The target is thiamine-phosphate synthase from Latilactobacillus sakei subsp. sakei.

Target sequence: MTNIAQEILQTYLVAGTQDTGRENFLPILDQALQAGITCFQFRDKGPNSLPTDAMRSDYAKKAQALCRTYHVPFIIDDRLELALDLQADGLHVGQSDQPWPKIEVAKQHGLITGLSCHTAQEILSSHQQPALDYIGVGPIFPTNSKEDAKTPLGLAQLKAFTQLSQLPVVAIGGISLKNCQQVAETGVAGAAVISAITQAKNIPQAIQLLNQPWQSSEGNNHES

Starting minibinder sequence: MKTLKEIIELQLEFPLESFKERKERAKDDGGDDSEFAEALSKQQITDNLIIFLYFLGQALERAR

All structures and binding effects here are computed rather than measured, so they may be mistaken.

Round 1 mutates the starting binder with R25T, Q44K, D47P and F55M. The predicted effect on binding is detrimental, and the variant cannot be placed reliably on the target. In the parent sequence, the best design so far, Asp47 of helix 2 rests against the target's Thr119, Ala120 and Phe161 and hydrogen-bonds to the Ala120 backbone. Binder Phe55 meets target Gln163 and Leu164. A proline side chain cannot make that hydrogen bond and tends to distort a helix, so D47P is a reasonable suspect, though it is not tested alone. The parent sequence stays.

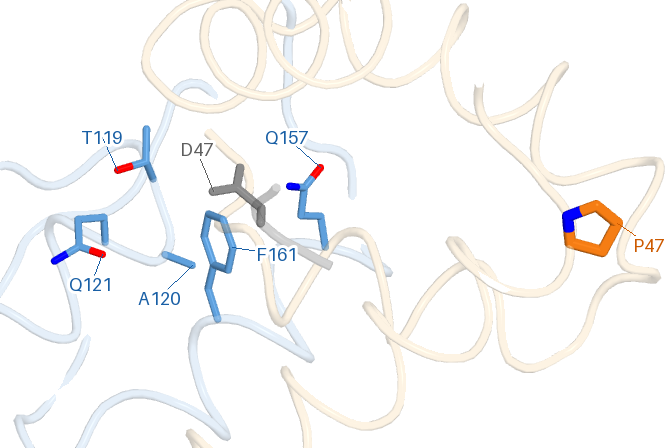
D47P, with the variant laid onto the parent's pose, showing the old side chain in gray, the new one in orange and target Thr119, Ala120, Gln121, Gln157 and Phe161 in blue. Only one of the repeated predictions is pictured each time, with dashes for its possible hydrogen bonds; the discussion ignores those that don't recur across predictions.

Round 2 combines R25Y, D47K, I50Y and Y54T. With these, the binder is predicted to hold the target less firmly, and no dependable pose emerges. Besides Asp47, helix 2 loses Ile50, which lies against target Ala120, and Tyr54, which covers target Leu124 and Leu164 and hydrogen-bonds to Gln166. Threonine is probably too short to replace that ring, but any of the mutations could contribute. None is kept.

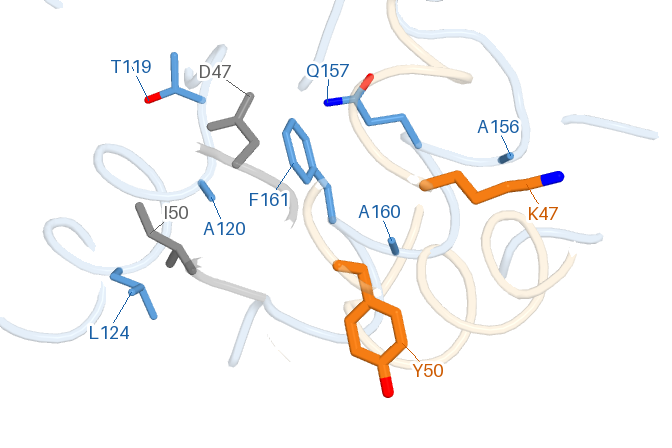
D47K and I50Y, laid onto the parent's pose, near target Thr119, Ala120, Leu124 and Phe161.

Round 3 tries F14L in helix 1. Against the parent sequence, it is predicted to give a better binder. Phe14 contacts the target's Ala156 and Ala160, whereas Leu14 settles against Gln157 on the same target helix. Leucine keeps the position hydrophobic, and its smaller, branched shape may fit this surface more easily than a flat ring. F14L is carried forward.

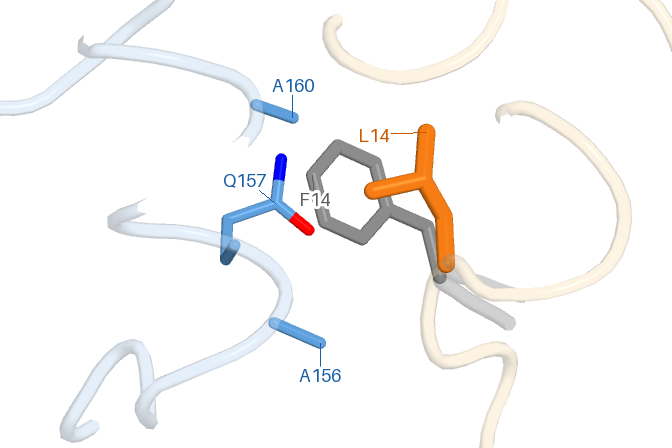
F14L beside target Ala156, Gln157 and Ala160.

Round 4 brings L10Y, L14F, D28A and Q58K. The computed outcome is a loss of binding, with the binder's placement uncertain. L14F undoes the previous gain, and L10Y enlarges a helix 1 side chain that sits against target Ala160. Aromatic rings a turn apart may crowd this face. Binder Asp28 and Gln58 have no lasting contacts to lose. The set is discarded.

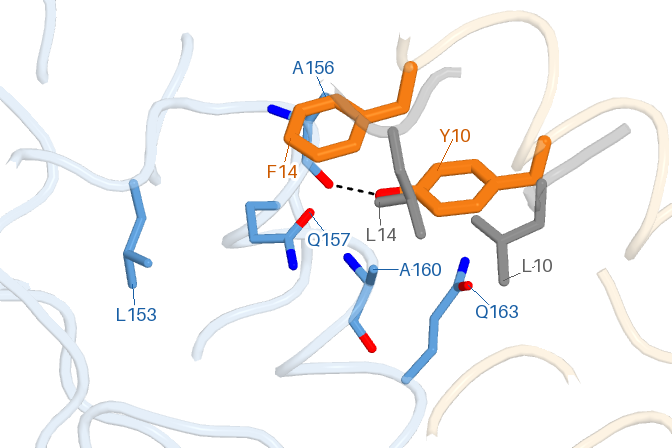
L14F and L10Y near target Ala156, Gln157, Ala160 and Gln163.

Round 5 tests F36L, D47H, I50F and Y54M. Predicted affinity goes down sharply, and no trustworthy complex results. Binder Phe36 is a loop residue without a regular partner, but Asp47, Ile50 and Tyr54 line the contact face of helix 2, with Ile50 now reaching target Ala120, Gln121 and Leu124. Rings at 47 and 50 may be too bulky, and methionine lacks the hydroxyl that tyrosine can offer target Gln166. The parent sequence is unchanged.

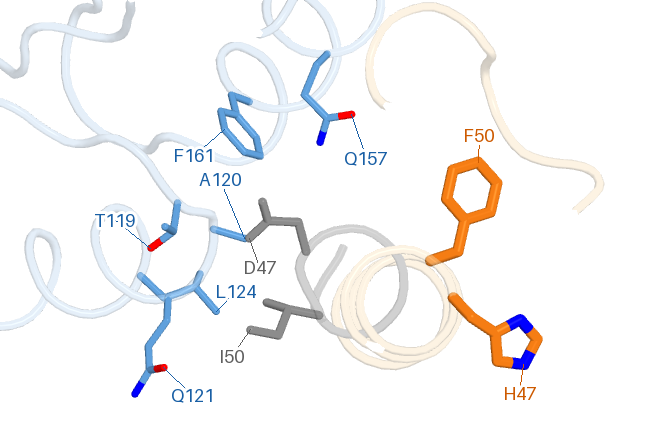
D47H and I50F, laid onto the parent's pose, near target Ala120, Gln121, Leu124 and Phe161.

Round 6 makes D47S alone. Its modelled effect on binding is strongly detrimental, leaving no well-defined pose, and it is dropped. Here a single mutation shows that position 47 matters. Serine is polar but shorter than aspartate, so it probably cannot reach the target's Ala120 backbone while also filling the space beside Thr119 and Phe161.

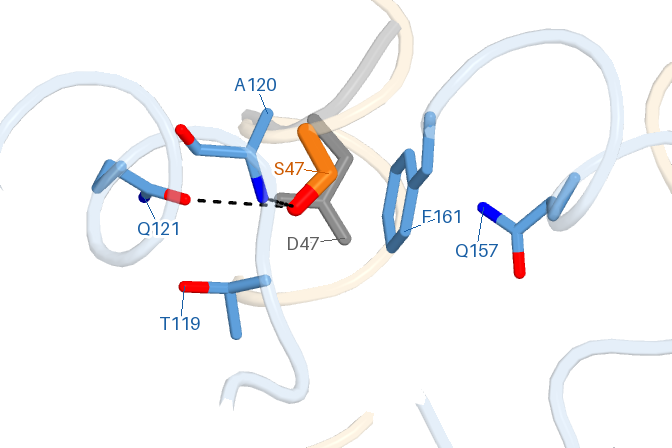
D47S among target Thr119, Ala120, Gln121, Gln157 and Phe161.

Round 7 pairs R22N with D47N. With them, the binder is expected to hold the target more firmly. Asn47 keeps the hydrogen bond to the target's Ala120 backbone and the contact with Phe161, gives up Thr119, and adds a hydrogen bond to Gln157. Asparagine has the reach of aspartate but can donate hydrogen bonds as well as accept them, which suggests that shape counts for more than charge here.

Helix 1 also engages further: Leu14 gains target Ala156, while Glu21 meets target Gly154 and hydrogen-bonds to the Leu155 backbone. Binder position 22 makes no persistent contact before or after, but an indirect contribution cannot be excluded. Both mutations enter the parent sequence.

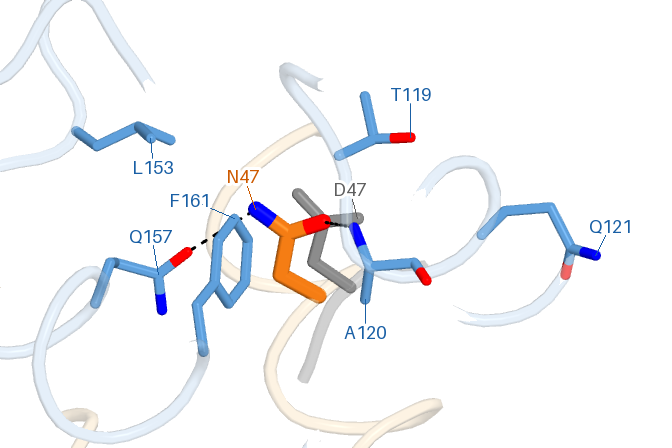
D47N among target Thr119, Ala120, Gln157 and Phe161.

Round 8 introduces L10Y and R25Q, both in helix 1. They are predicted to make a far poorer binder than the parent sequence, one without a reliable pose. Leu10 now only grazes target Gln163, while Arg25 has come to lie against the target's loop residues Pro142 and Pro152. Glutamine may be too short to cover those prolines, or tyrosine may fit badly. Neither is retained.

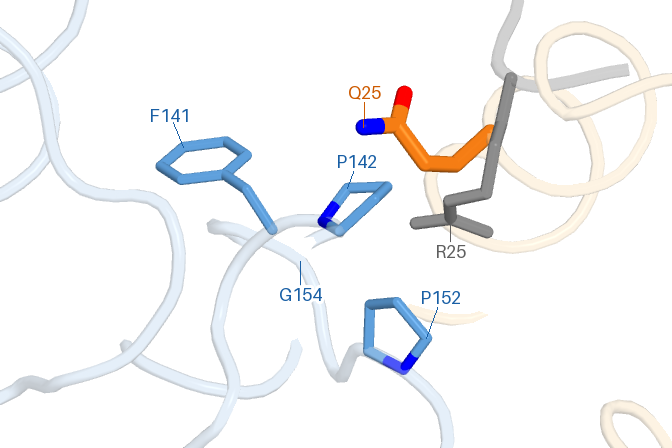
R25Q near target Phe141, Pro142, Pro152 and Gly154.

Round 9 applies K2R, L14K, I50M and F55Y. The predicted outcome is a large loss of binding, and the bound arrangement is unresolved. Every replaced residue has a target partner: Lys2 and Phe55 meet Gln163, Leu14 spans Ala156, Gln157 and Ala160, and Ile50 lies against Ala120, Gln121 and Leu124. Putting a charged lysine against the alanines is plausibly costly, though its share is unknown. The set is rejected.

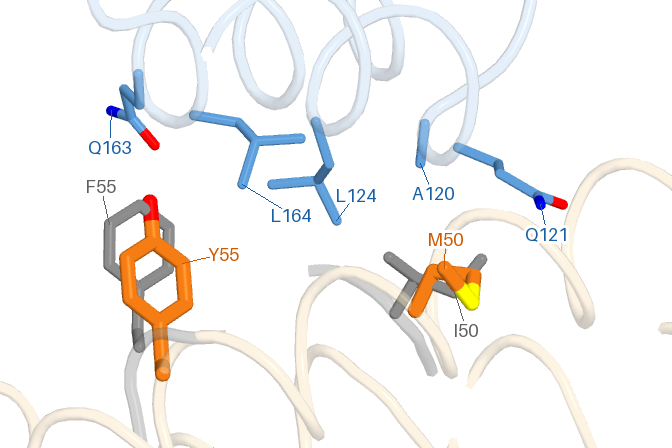
I50M and F55Y near target Ala120, Gln121, Leu124, Gln163 and Leu164.

Round 10 tries L10M with Q44L. Predicted affinity falls steeply, and the variant finds no convincing position on the target. In the parent sequence, Gln44 of helix 2 lies against target Gln157, which also hydrogen-bonds to binder Asn47 and Asn48. Leucine could disturb this polar cluster, although methionine at binder position 10 may also be responsible. Both are dropped.

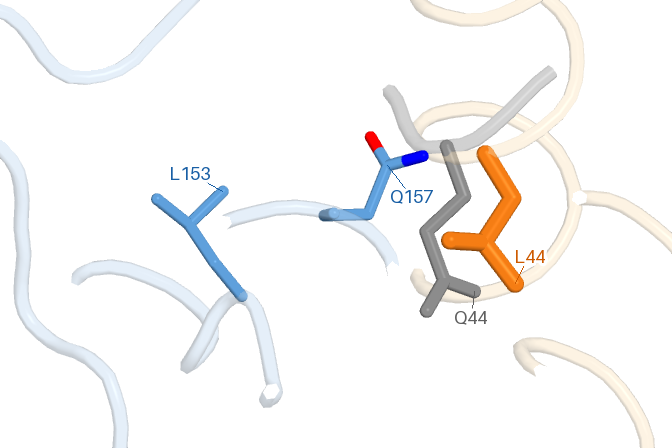
Q44L beside target Leu153 and Gln157.

Round 11 makes Q43F in helix 2. The computed effect on binding is highly detrimental. Gln43 contacts target Thr119, and the new ring extends this to His118, Thr151 and Leu153. Elsewhere, however, binder Lys2 and Asn47 lose their hydrogen bonds to target Gln163 and Gln157 respectively, and Ile50 leaves target Gln121. The ring may shift the whole binder, a reminder that more contact at one position need not improve an interface. Gln43 stays.

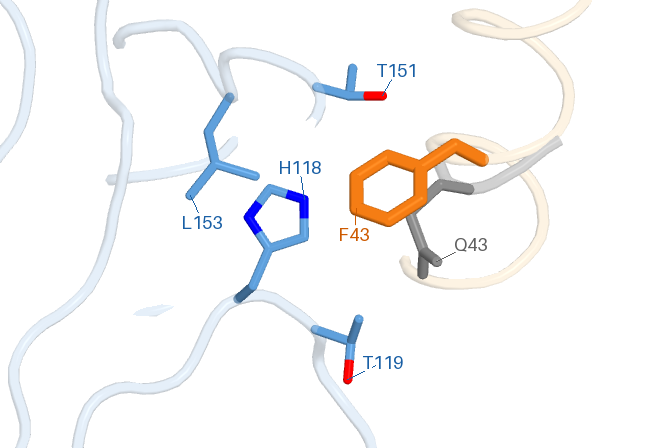
Q43F near target His118, Thr119, Thr151 and Leu153.

Round 12 alters helix 1 with I7V, L16K, E17D and S18I. With these, the binder is predicted to grip the target more firmly. Positions 7 and 16 remain out of regular contact, 17 still brushes target Ala156, and 18 still brushes Ala156 and Gln157. Binder Phe55 regains target Leu164, while Asn47 and Asn48 lose their hydrogen bonds to target Gln157. These contacts do not clearly explain the gain. All four mutations join the parent sequence.

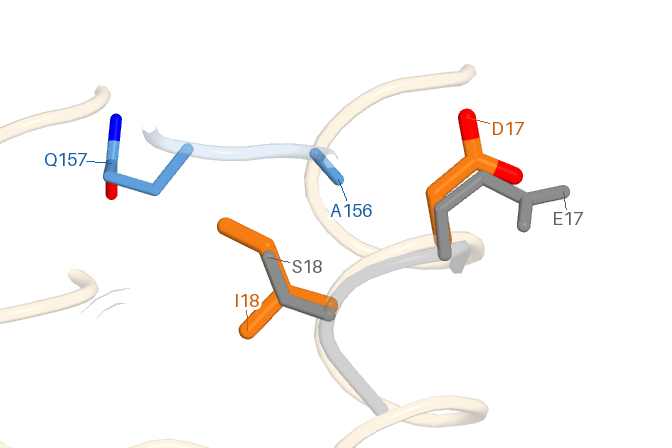
S18I and E17D beside target Ala156 and Gln157.

Round 13 combines L10G, D17S, E21Y and N48Q. Against the parent sequence, the prediction is a much poorer binder, with no settled pose. Binder Leu10, Asp17 and Asn48 touch the target only lightly, but Glu21 hydrogen-bonds to the backbone of target Leu155 and Ala156. These begin a helix, where exposed backbone NH groups suit a carboxylate. Tyrosine probably forfeits that arrangement, and glycine may also loosen binder helix 1. Nothing is carried forward.

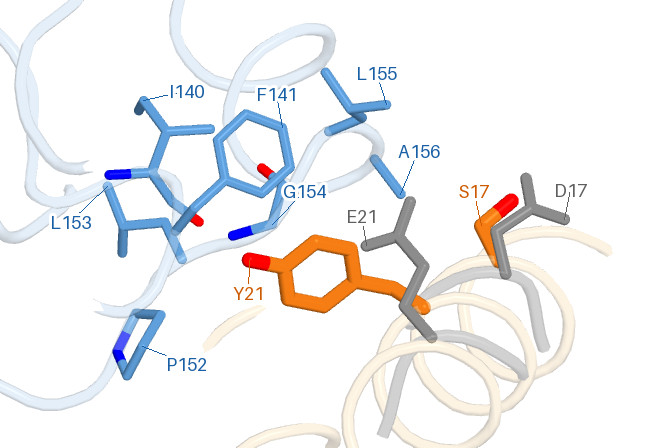
E21Y and D17S, laid onto the parent's pose, near target Pro152, Gly154, Leu155 and Ala156.

Round 14 tests F19R in helix 1. Predicted affinity goes up. Neither side chain keeps in touch with the target, so the contacts offer no explanation. One possibility is that a charged, helix-friendly arginine suits this part of the binder better than a hydrophobic ring does. F19R is kept.

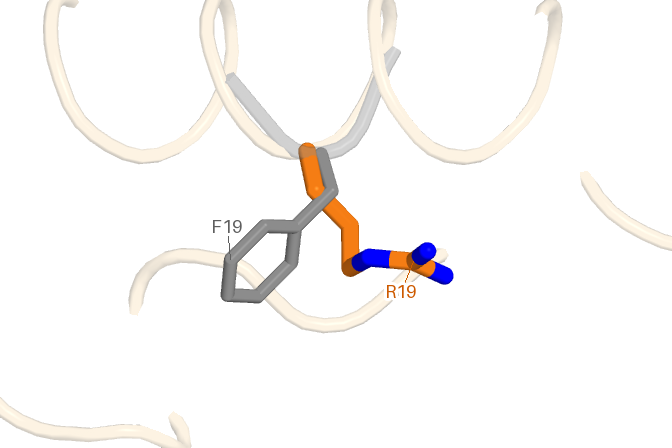
F19R, with no target residue close enough to be drawn.

Round 15 makes F36A in the binder's loop. Its predicted effect on binding is about neutral. Neither residue engages the target, and the ring appears to be dispensable. The parent sequence retains Phe36.

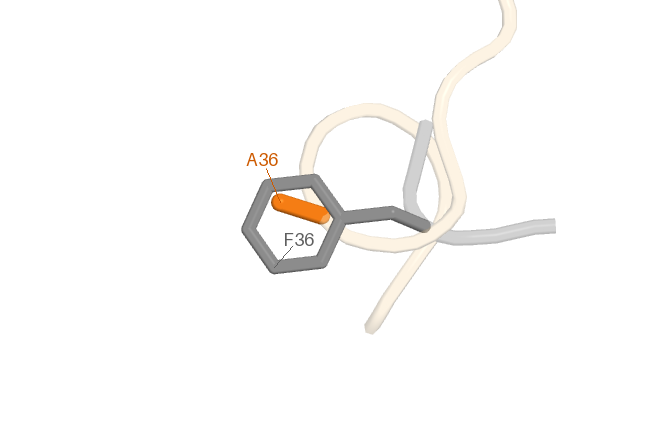
F36A, with no target residue near enough to show.

Round 16 tries L14M. With it, the modelled binder holds the target less firmly. Leu14 contacts target Ala156 and Ala160, whereas methionine keeps only Ala160. Binder Asn47 recovers its hydrogen bond to target Gln157, apparently without making up the difference. Together with round 3, this suggests that compact, branched leucine fits better than either a flexible chain or a ring. Leu14 remains.

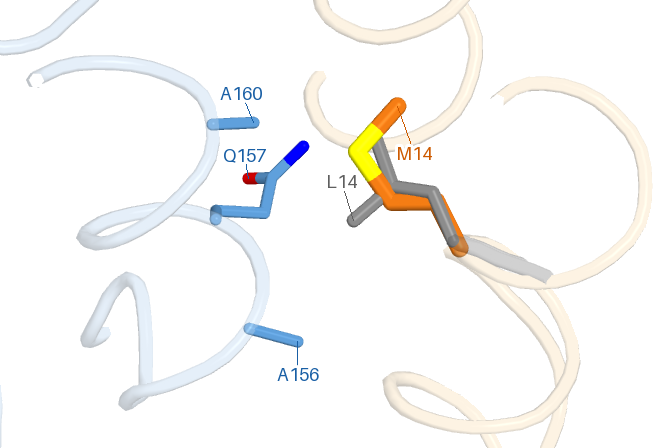
L14M beside target Ala156, Gln157 and Ala160.

Round 17 applies L10Y and R25Q to the current parent sequence. The pair is predicted to leave a poorer binder, this time with an interpretable pose. Tyr10 rests against target Ala160 and hydrogen-bonds to Gln163, which Leu10 only skims. Gln25, unlike arginine, misses target Pro152 and scarcely reaches Pro142. Losing the proline contacts is the more visible cause, although the mutations are not separated. Neither is adopted.

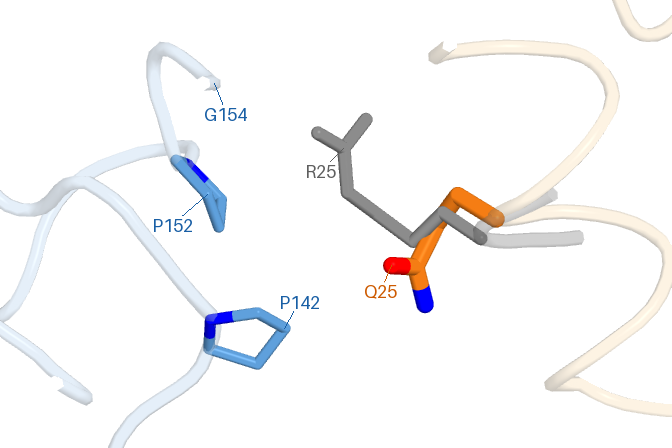
R25Q near target Pro142, Pro152 and Gly154.

Round 18 makes S41T in the binder's loop. The computed outcome is no real change in binding. Serine has no regular partner, and threonine, larger by a methyl group, just brushes target Thr151, presumably too lightly to matter. Ser41 stays.

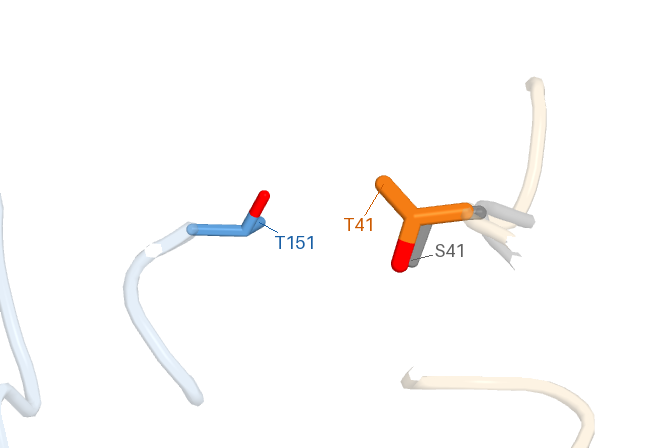
S41T beside target Thr151.

The best design overall is the one from round 14, predicted to bind far better than the start and modelled with a confident interface. It carries I7V, F14L, L16K, E17D, S18I, F19R, R22N and D47N.

Final sequence: MKTLKEVIELQLELPKDIRKENKERAKDDGGDDSEFAEALSKQQITNNLIIFLYFLGQALERAR

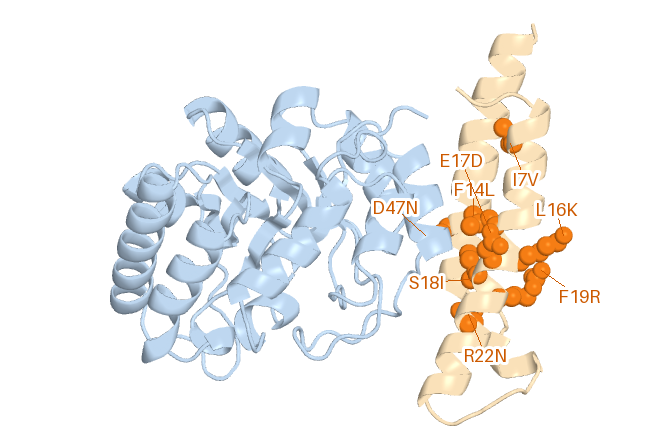
The final complex, with the target in pale blue, the binder in pale orange and side chains that differ from the start as orange spheres.

For this target, the predictions favor a binder whose helix 2 combines a polar anchor with a hydrophobic stripe. Position 47 does best with a side chain sized to hydrogen-bond to the target's Ala120 backbone beside Phe161: asparagine in the best design, with aspartate also workable. Ile50, Ile51, Tyr54 and Phe55 cover the target's Ala120, Leu124, Phe161 and Leu164, and Tyr54 adds a hydrogen bond to target Gln166. Support for that stripe comes from contacts and combined mutations only. Polar binder residues line the edges, with Gln43 at target Thr119, Asn48 at target Gln157 and Lys2 at target Gln163.

On helix 1, the predictions favor leucine at 14 against target Ala156 and Ala160. Less directly, they support glutamate at 21 for the backbone of target Leu155 and Ala156, and a long arginine at 25 over target Pro142 and Pro152. Arginine at 19 is favored despite lying outside the interface. They argue against serine at 47, phenylalanine at 43, phenylalanine or methionine at 14, and replacing several contact residues of helix 2 at once.